Minibinder design against a Desulfurococcaceae rubrerythrin domain protein

Target, a rubrerythrin diiron-binding domain-containing protein from a Desulfurococcaceae archaeon: MDDVSILEEILVCSERFERLVSGFYNALSKMVGDQLLRVIFKWISAESLNHAELMKGLLSFLKLPYAEVDCSFVIGEPWVTINLLMKTLEAGSINTETLKKILSDLRRLESLASEETYGKLLYPAVSGLLREVGGGLRTQKELEAISAVLREVSLEEEYHEKLVNLINELI

Starting binder, 73 residues: QPPYLGFPSEAIYQELTKSDNPELRELAKQALDVQDKIDNSDDDEEIEDLEQEDWKLFLEVYRILKKEYEAAQ

The site is a mostly helical target surface where hydrophobic Ile6, Ile10, Phe73 and Leu121 lie among charged residues such as Asp3, Glu9, Asp70 and Arg131. The binder meets it with its N-terminal loop and helix 3. All structures and effects here come from structure prediction, and no binding has been measured.

Trial 1. Tyrosine in place of Arg63, in binder helix 3, is predicted to be damaging. Arginine forms a salt bridge with target Asp3, hydrogen-bonds to the Met1 backbone and rests against Ile6. Tyrosine only packs on Met1. The lost charge pairing probably outweighs small gains in the binder's loop.

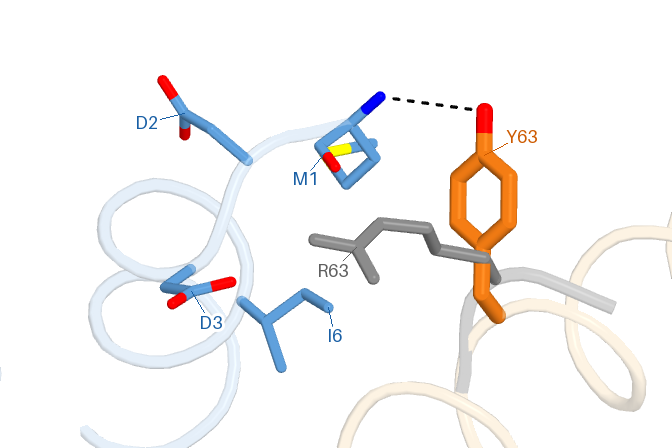
Tyrosine in place of binder Arg63 near target Met1, Asp3 and Ile6, with the old side chain gray, the new one orange and target residues blue. The close-ups each come from a single predicted structure, whose polar contacts are dashed; the text goes by what most predictions agree on, which may be fewer bonds.

Trial 2. Threonine in place of Tyr69, late in helix 3, is expected to hurt. Tyrosine hydrogen-bonds to target Asp70 and Ser72 while lying against Asp70 and Phe73. Threonine just grazes Phe73 and seems too short to do either job.

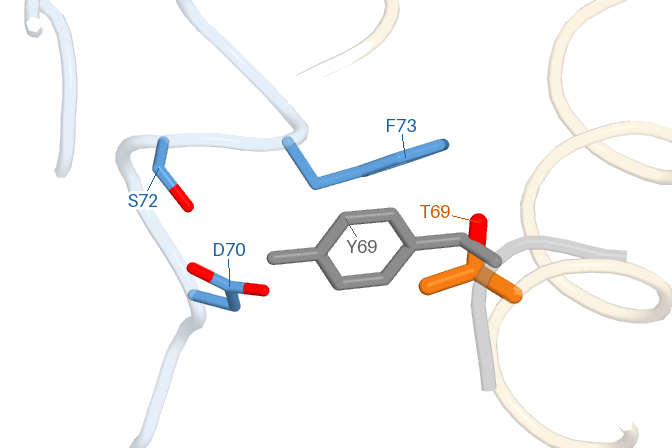
Threonine in place of binder Tyr69, with target Asp70, Ser72 and Phe73.

Trial 3. Glycine in place of Glu48, in helix 3, is predicted to be tolerated. The salt bridge to target Arg131 disappears, and glycine makes no lasting contact. This ion pair apparently contributes little, but with no gain the design keeps Glu48.

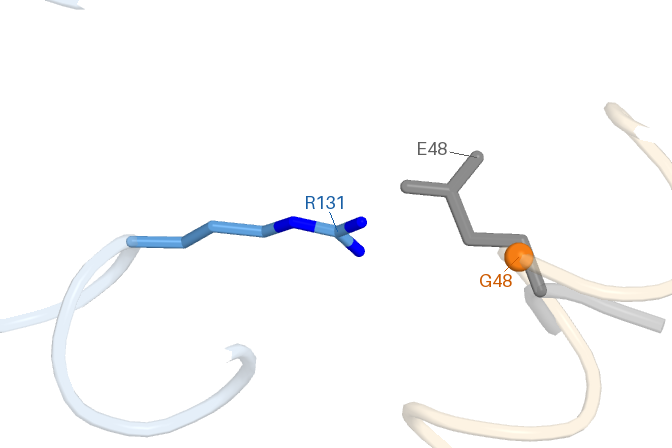
Glycine in place of binder Glu48, with target Arg131.

Trial 4. With arginine in place of Tyr69, the predicted effect is damaging. Arginine makes a salt bridge with target Asp70 and still reaches Ser72 and Phe73, though binder Tyr62 leaves target Met1. The contacts look favorable and do not readily explain the result. A rigid ring may suit this spot better than a flexible chain.

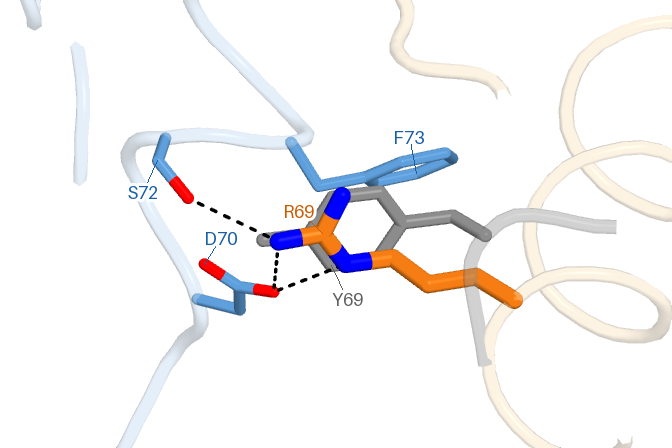
Arginine in place of binder Tyr69, with target Asp70, Ser72 and Phe73.

Trial 5. Glutamate in place of Tyr4, in the N-terminal loop, is expected to make little difference. Tyrosine touches target Phe73, Gly76 and Glu77, whereas glutamate touches only the like-charged Glu77. Tolerance of this pairing suggests that little depends on the side chain. Tyr4 stays.

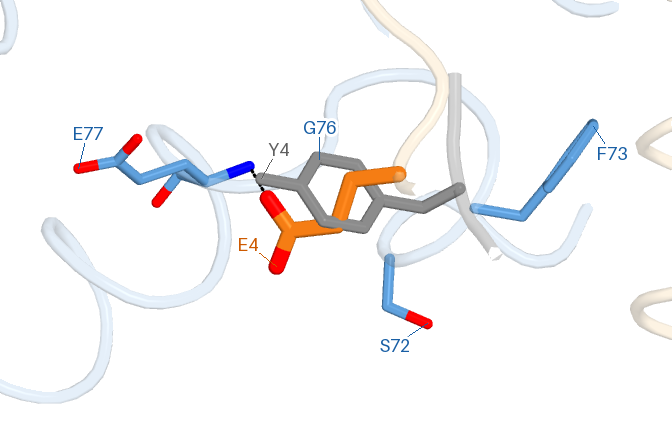
Glutamate in place of binder Tyr4, with target Phe73, Gly76 and Glu77.

Trial 6. Glutamate in place of Tyr62, in helix 3, is predicted to be severely damaging. Tyrosine covers target Met1, Ile6 and Phe73 and hydrogen-bonds to Glu9. The variant cannot be placed on the target with confidence, so its contacts are unknown. A carboxylate would presumably fit poorly among hydrophobic groups and beside an acid.

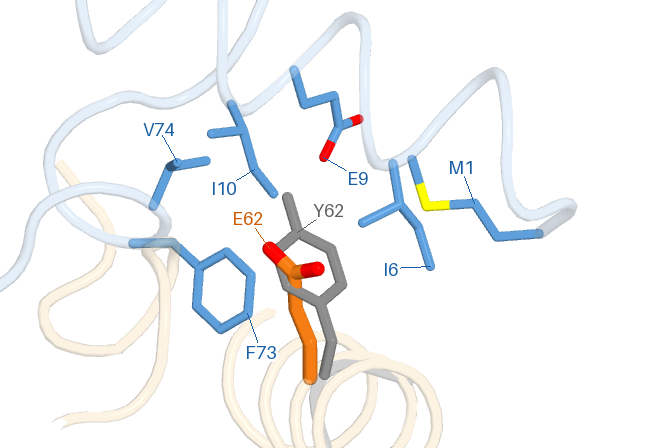
Glutamate in place of binder Tyr62, laid onto the earlier pose, with target Met1, Ile6, Glu9 and Phe73.

Trial 7. Valine in place of Leu5, in the loop, is predicted to be advantageous. Both residues pack against target Phe73 and share a backbone hydrogen bond with it, so the contacts leave the gain unexplained. Beta-branched valine may favor the extended backbone that such pairing needs. This becomes the best design so far, and Val5 is carried forward.

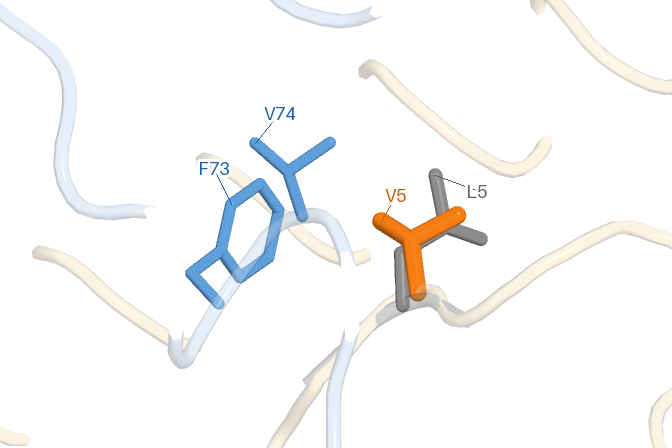
Valine in place of binder Leu5, with target Phe73 and Val74.

Trial 8. The prediction for threonine in place of Tyr4 is neutral. In the Val5 design, tyrosine lies against target Phe73 and Gly76, and threonine keeps only Phe73. A large ring appears unnecessary here, though the mutation offers no gain and is not kept.

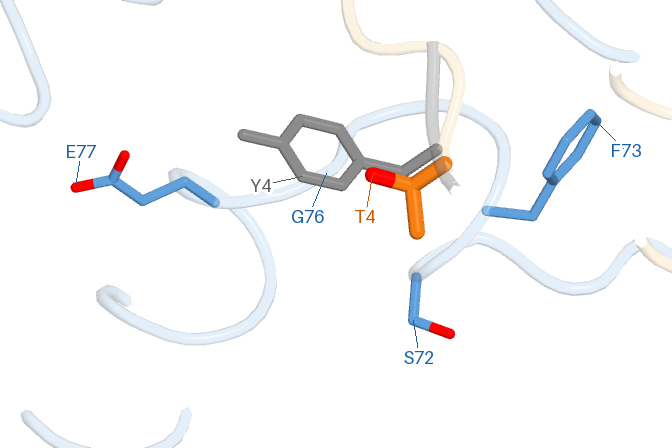
Threonine in place of binder Tyr4, with target Phe73 and Gly76.

Trial 9. Tyrosine in place of Arg63, now alongside Val5, is expected to hurt badly. Packing on target Met1 again replaces the Asp3 salt bridge, the Met1 hydrogen bond and the Ile6 contact. A loss in both backgrounds supports the value of a long, positive side chain here.

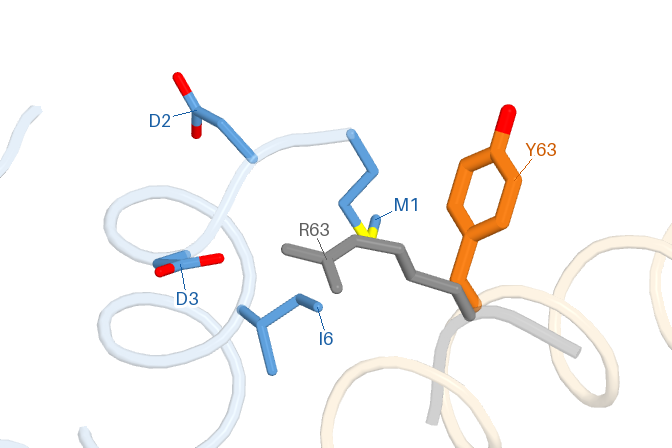
Tyrosine in place of binder Arg63, with target Met1, Asp3 and Ile6.

Trial 10. Arginine in place of Glu10, in binder helix 1, is predicted to be tolerated. Neither residue has a steady contact with the target, which probably explains why reversing the charge matters so little. Glu10 remains.

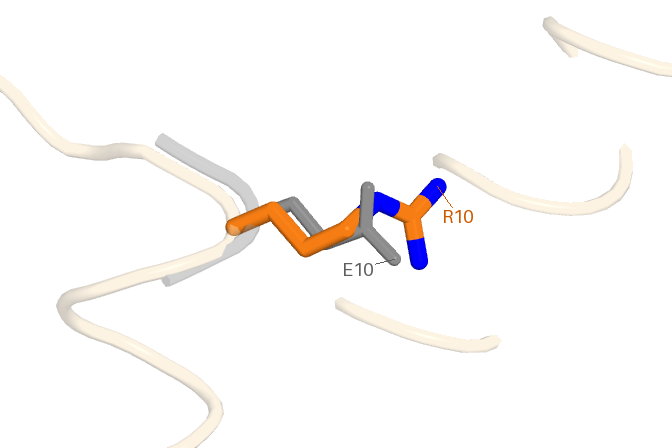
Arginine in place of binder Glu10, with no target residue close enough to draw.

Trial 11. Methionine in place of Tyr4 is expected neither to help nor to hurt. It keeps tyrosine's contact with target Gly76 and gives up Phe73. That suggests the Phe73 contact is dispensable at this position too, and the mutation is set aside.

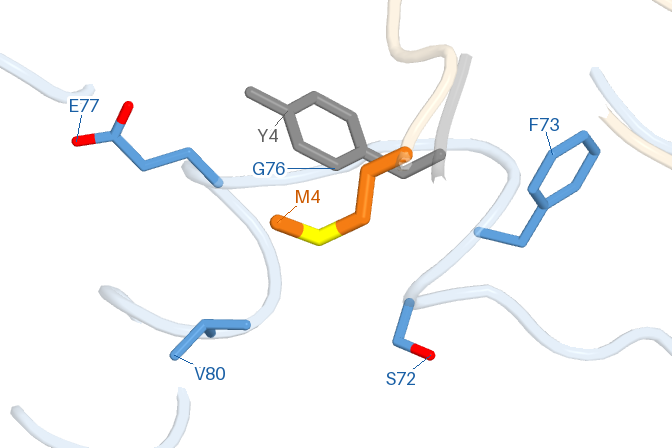
Methionine in place of binder Tyr4, with target Phe73 and Gly76.

Trial 12. For lysine in place of Tyr4, no clear change is predicted. Lysine leaves target Gly76 and only brushes Phe73. Binder Phe7 gains packing and a backbone hydrogen bond with target Val74, while binder Pro8 and Trp55 lose target Leu121. These shifts may offset one another, and Tyr4 is retained.

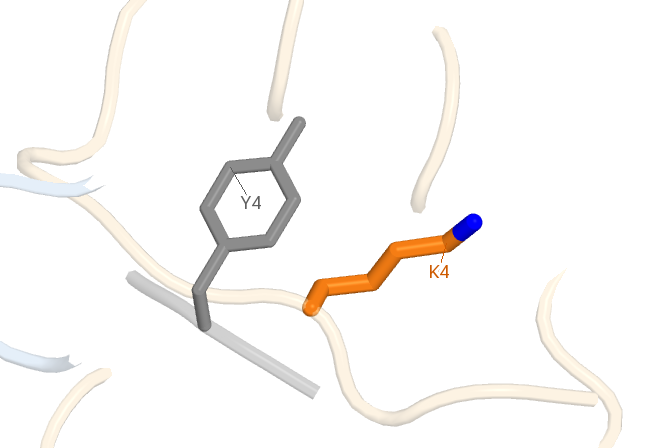
Lysine in place of binder Tyr4, with the old binder laid onto the new pose and no target residue close enough to draw.

Trial 13. Lysine in place of Phe58, in helix 3, is predicted to be tolerated. Phenylalanine rests on target Ile10 and Leu121, while lysine finds no steady partner. The pose shifts, and binder Phe7 loses target Ile75 and Thr117. The contacts do not explain why these losses cost so little. Phe58 stays.

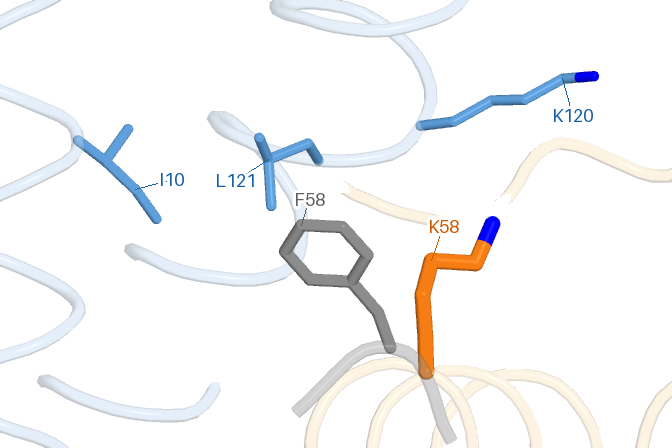
Lysine in place of binder Phe58, with target Ile10, Lys120 and Leu121.

Trial 14. Phenylalanine in place of Leu59, in helix 3, is expected to help. Leucine reaches target Asp3 and Ile6, and the larger ring adds Leu7 and Ile10, probably covering this hydrophobic patch more fully. Binder Trp55 trades target Ile10 and Leu121 for a hydrogen bond to the Pro124 backbone, and binder Phe58 also leaves Ile10. Binder Phe7 and Tyr62 gain target Pro78 and Val74, respectively. Phe59 joins Val5 in the best design so far.

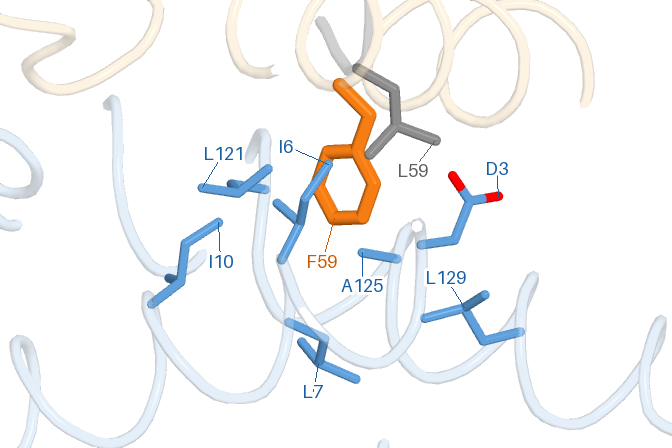
Phenylalanine in place of binder Leu59, with target Asp3, Ile6, Leu7 and Ile10.

Trial 15. Glutamate in place of Phe59 is predicted to be highly damaging. The ring's contacts with target Asp3, Ile6, Leu7 and Ile10 vanish, and the binder adopts a different pose. A negative charge is likely unwelcome on a hydrophobic patch next to Asp3. Phe59 is kept.

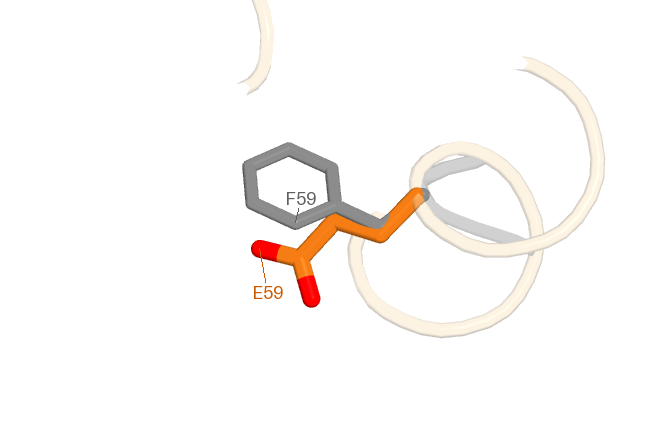
Glutamate in place of binder Phe59, with the old binder laid onto the new pose and no target residue close enough to draw.

Trial 16. With tryptophan in place of Phe7, in the binder's loop, the expected effect is neutral. Tryptophan keeps target Ile75, Glu116 and Thr117, but exchanges Pro78, Leu112 and Ala113 for Leu121. Either aromatic ring seems to serve, and Phe7 remains.

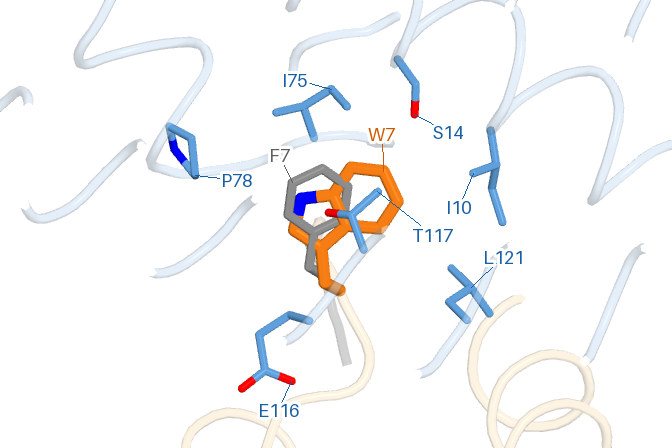
Tryptophan in place of binder Phe7, with target Ile75, Pro78, Glu116, Thr117 and Leu121.

Trial 17. Arginine in place of Lys66, in helix 3, is predicted to be tolerated. Both form a salt bridge with target Glu9 and lie against Phe73. Arginine adds packing on Met1 and Glu9 without evident benefit, so Lys66 stays.

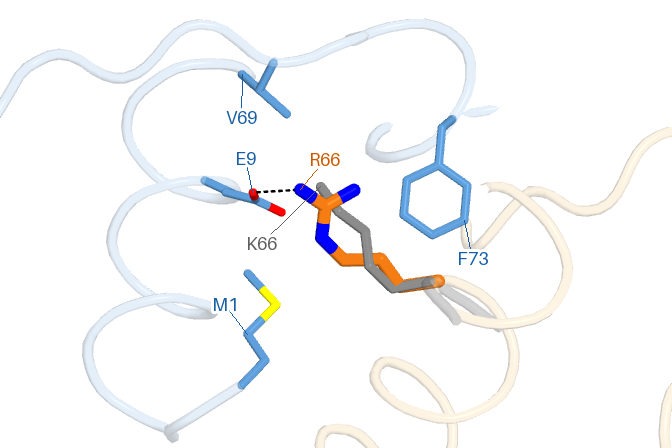
Arginine in place of binder Lys66, with target Met1, Glu9 and Phe73.

The best design overall carries valine in place of Leu5 and phenylalanine in place of Leu59. It is predicted to be far better than the start, and its interface is modelled with confidence.

Final binder: QPPYVGFPSEAIYQELTKSDNPELRELAKQALDVQDKIDNSDDDEEIEDLEQEDWKLFFEVYRILKKEYEAAQ

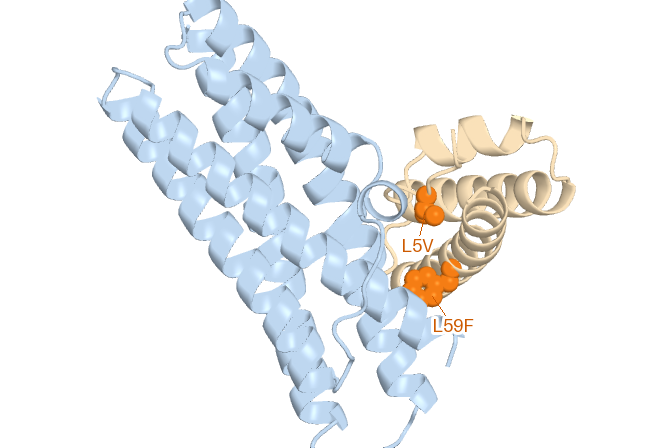
The final complex, with the target pale blue, the binder pale orange and the changed side chains, Val5 and Phe59, as orange spheres.

Against this target, the predictions favor aromatic side chains along binder helix 3. Phe59 covers target Ile6, Leu7 and Ile10. Tyr62 and Tyr69 pack on target Phe73 while hydrogen-bonding to Glu9 and Asp70, respectively. Positive side chains face the target's acids, with Arg63 opposite Asp3 and lysine or arginine at binder position 66 opposite Glu9.

In the binder's loop, the predictions favor valine over leucine at position 5, where the backbone pairs with target Phe73, and accept phenylalanine or tryptophan at position 7. Binder positions 4, 10, 48 and 58 tolerate the mutations tried, although lysine at 58 moves the pose. Binder Trp55 lies against target Pro124, Ala125, Gly128 and Leu129, but its importance is untested. The predictions argue most strongly against glutamate at binder positions 59 and 62, and also against tyrosine at 63 and threonine or arginine at 69.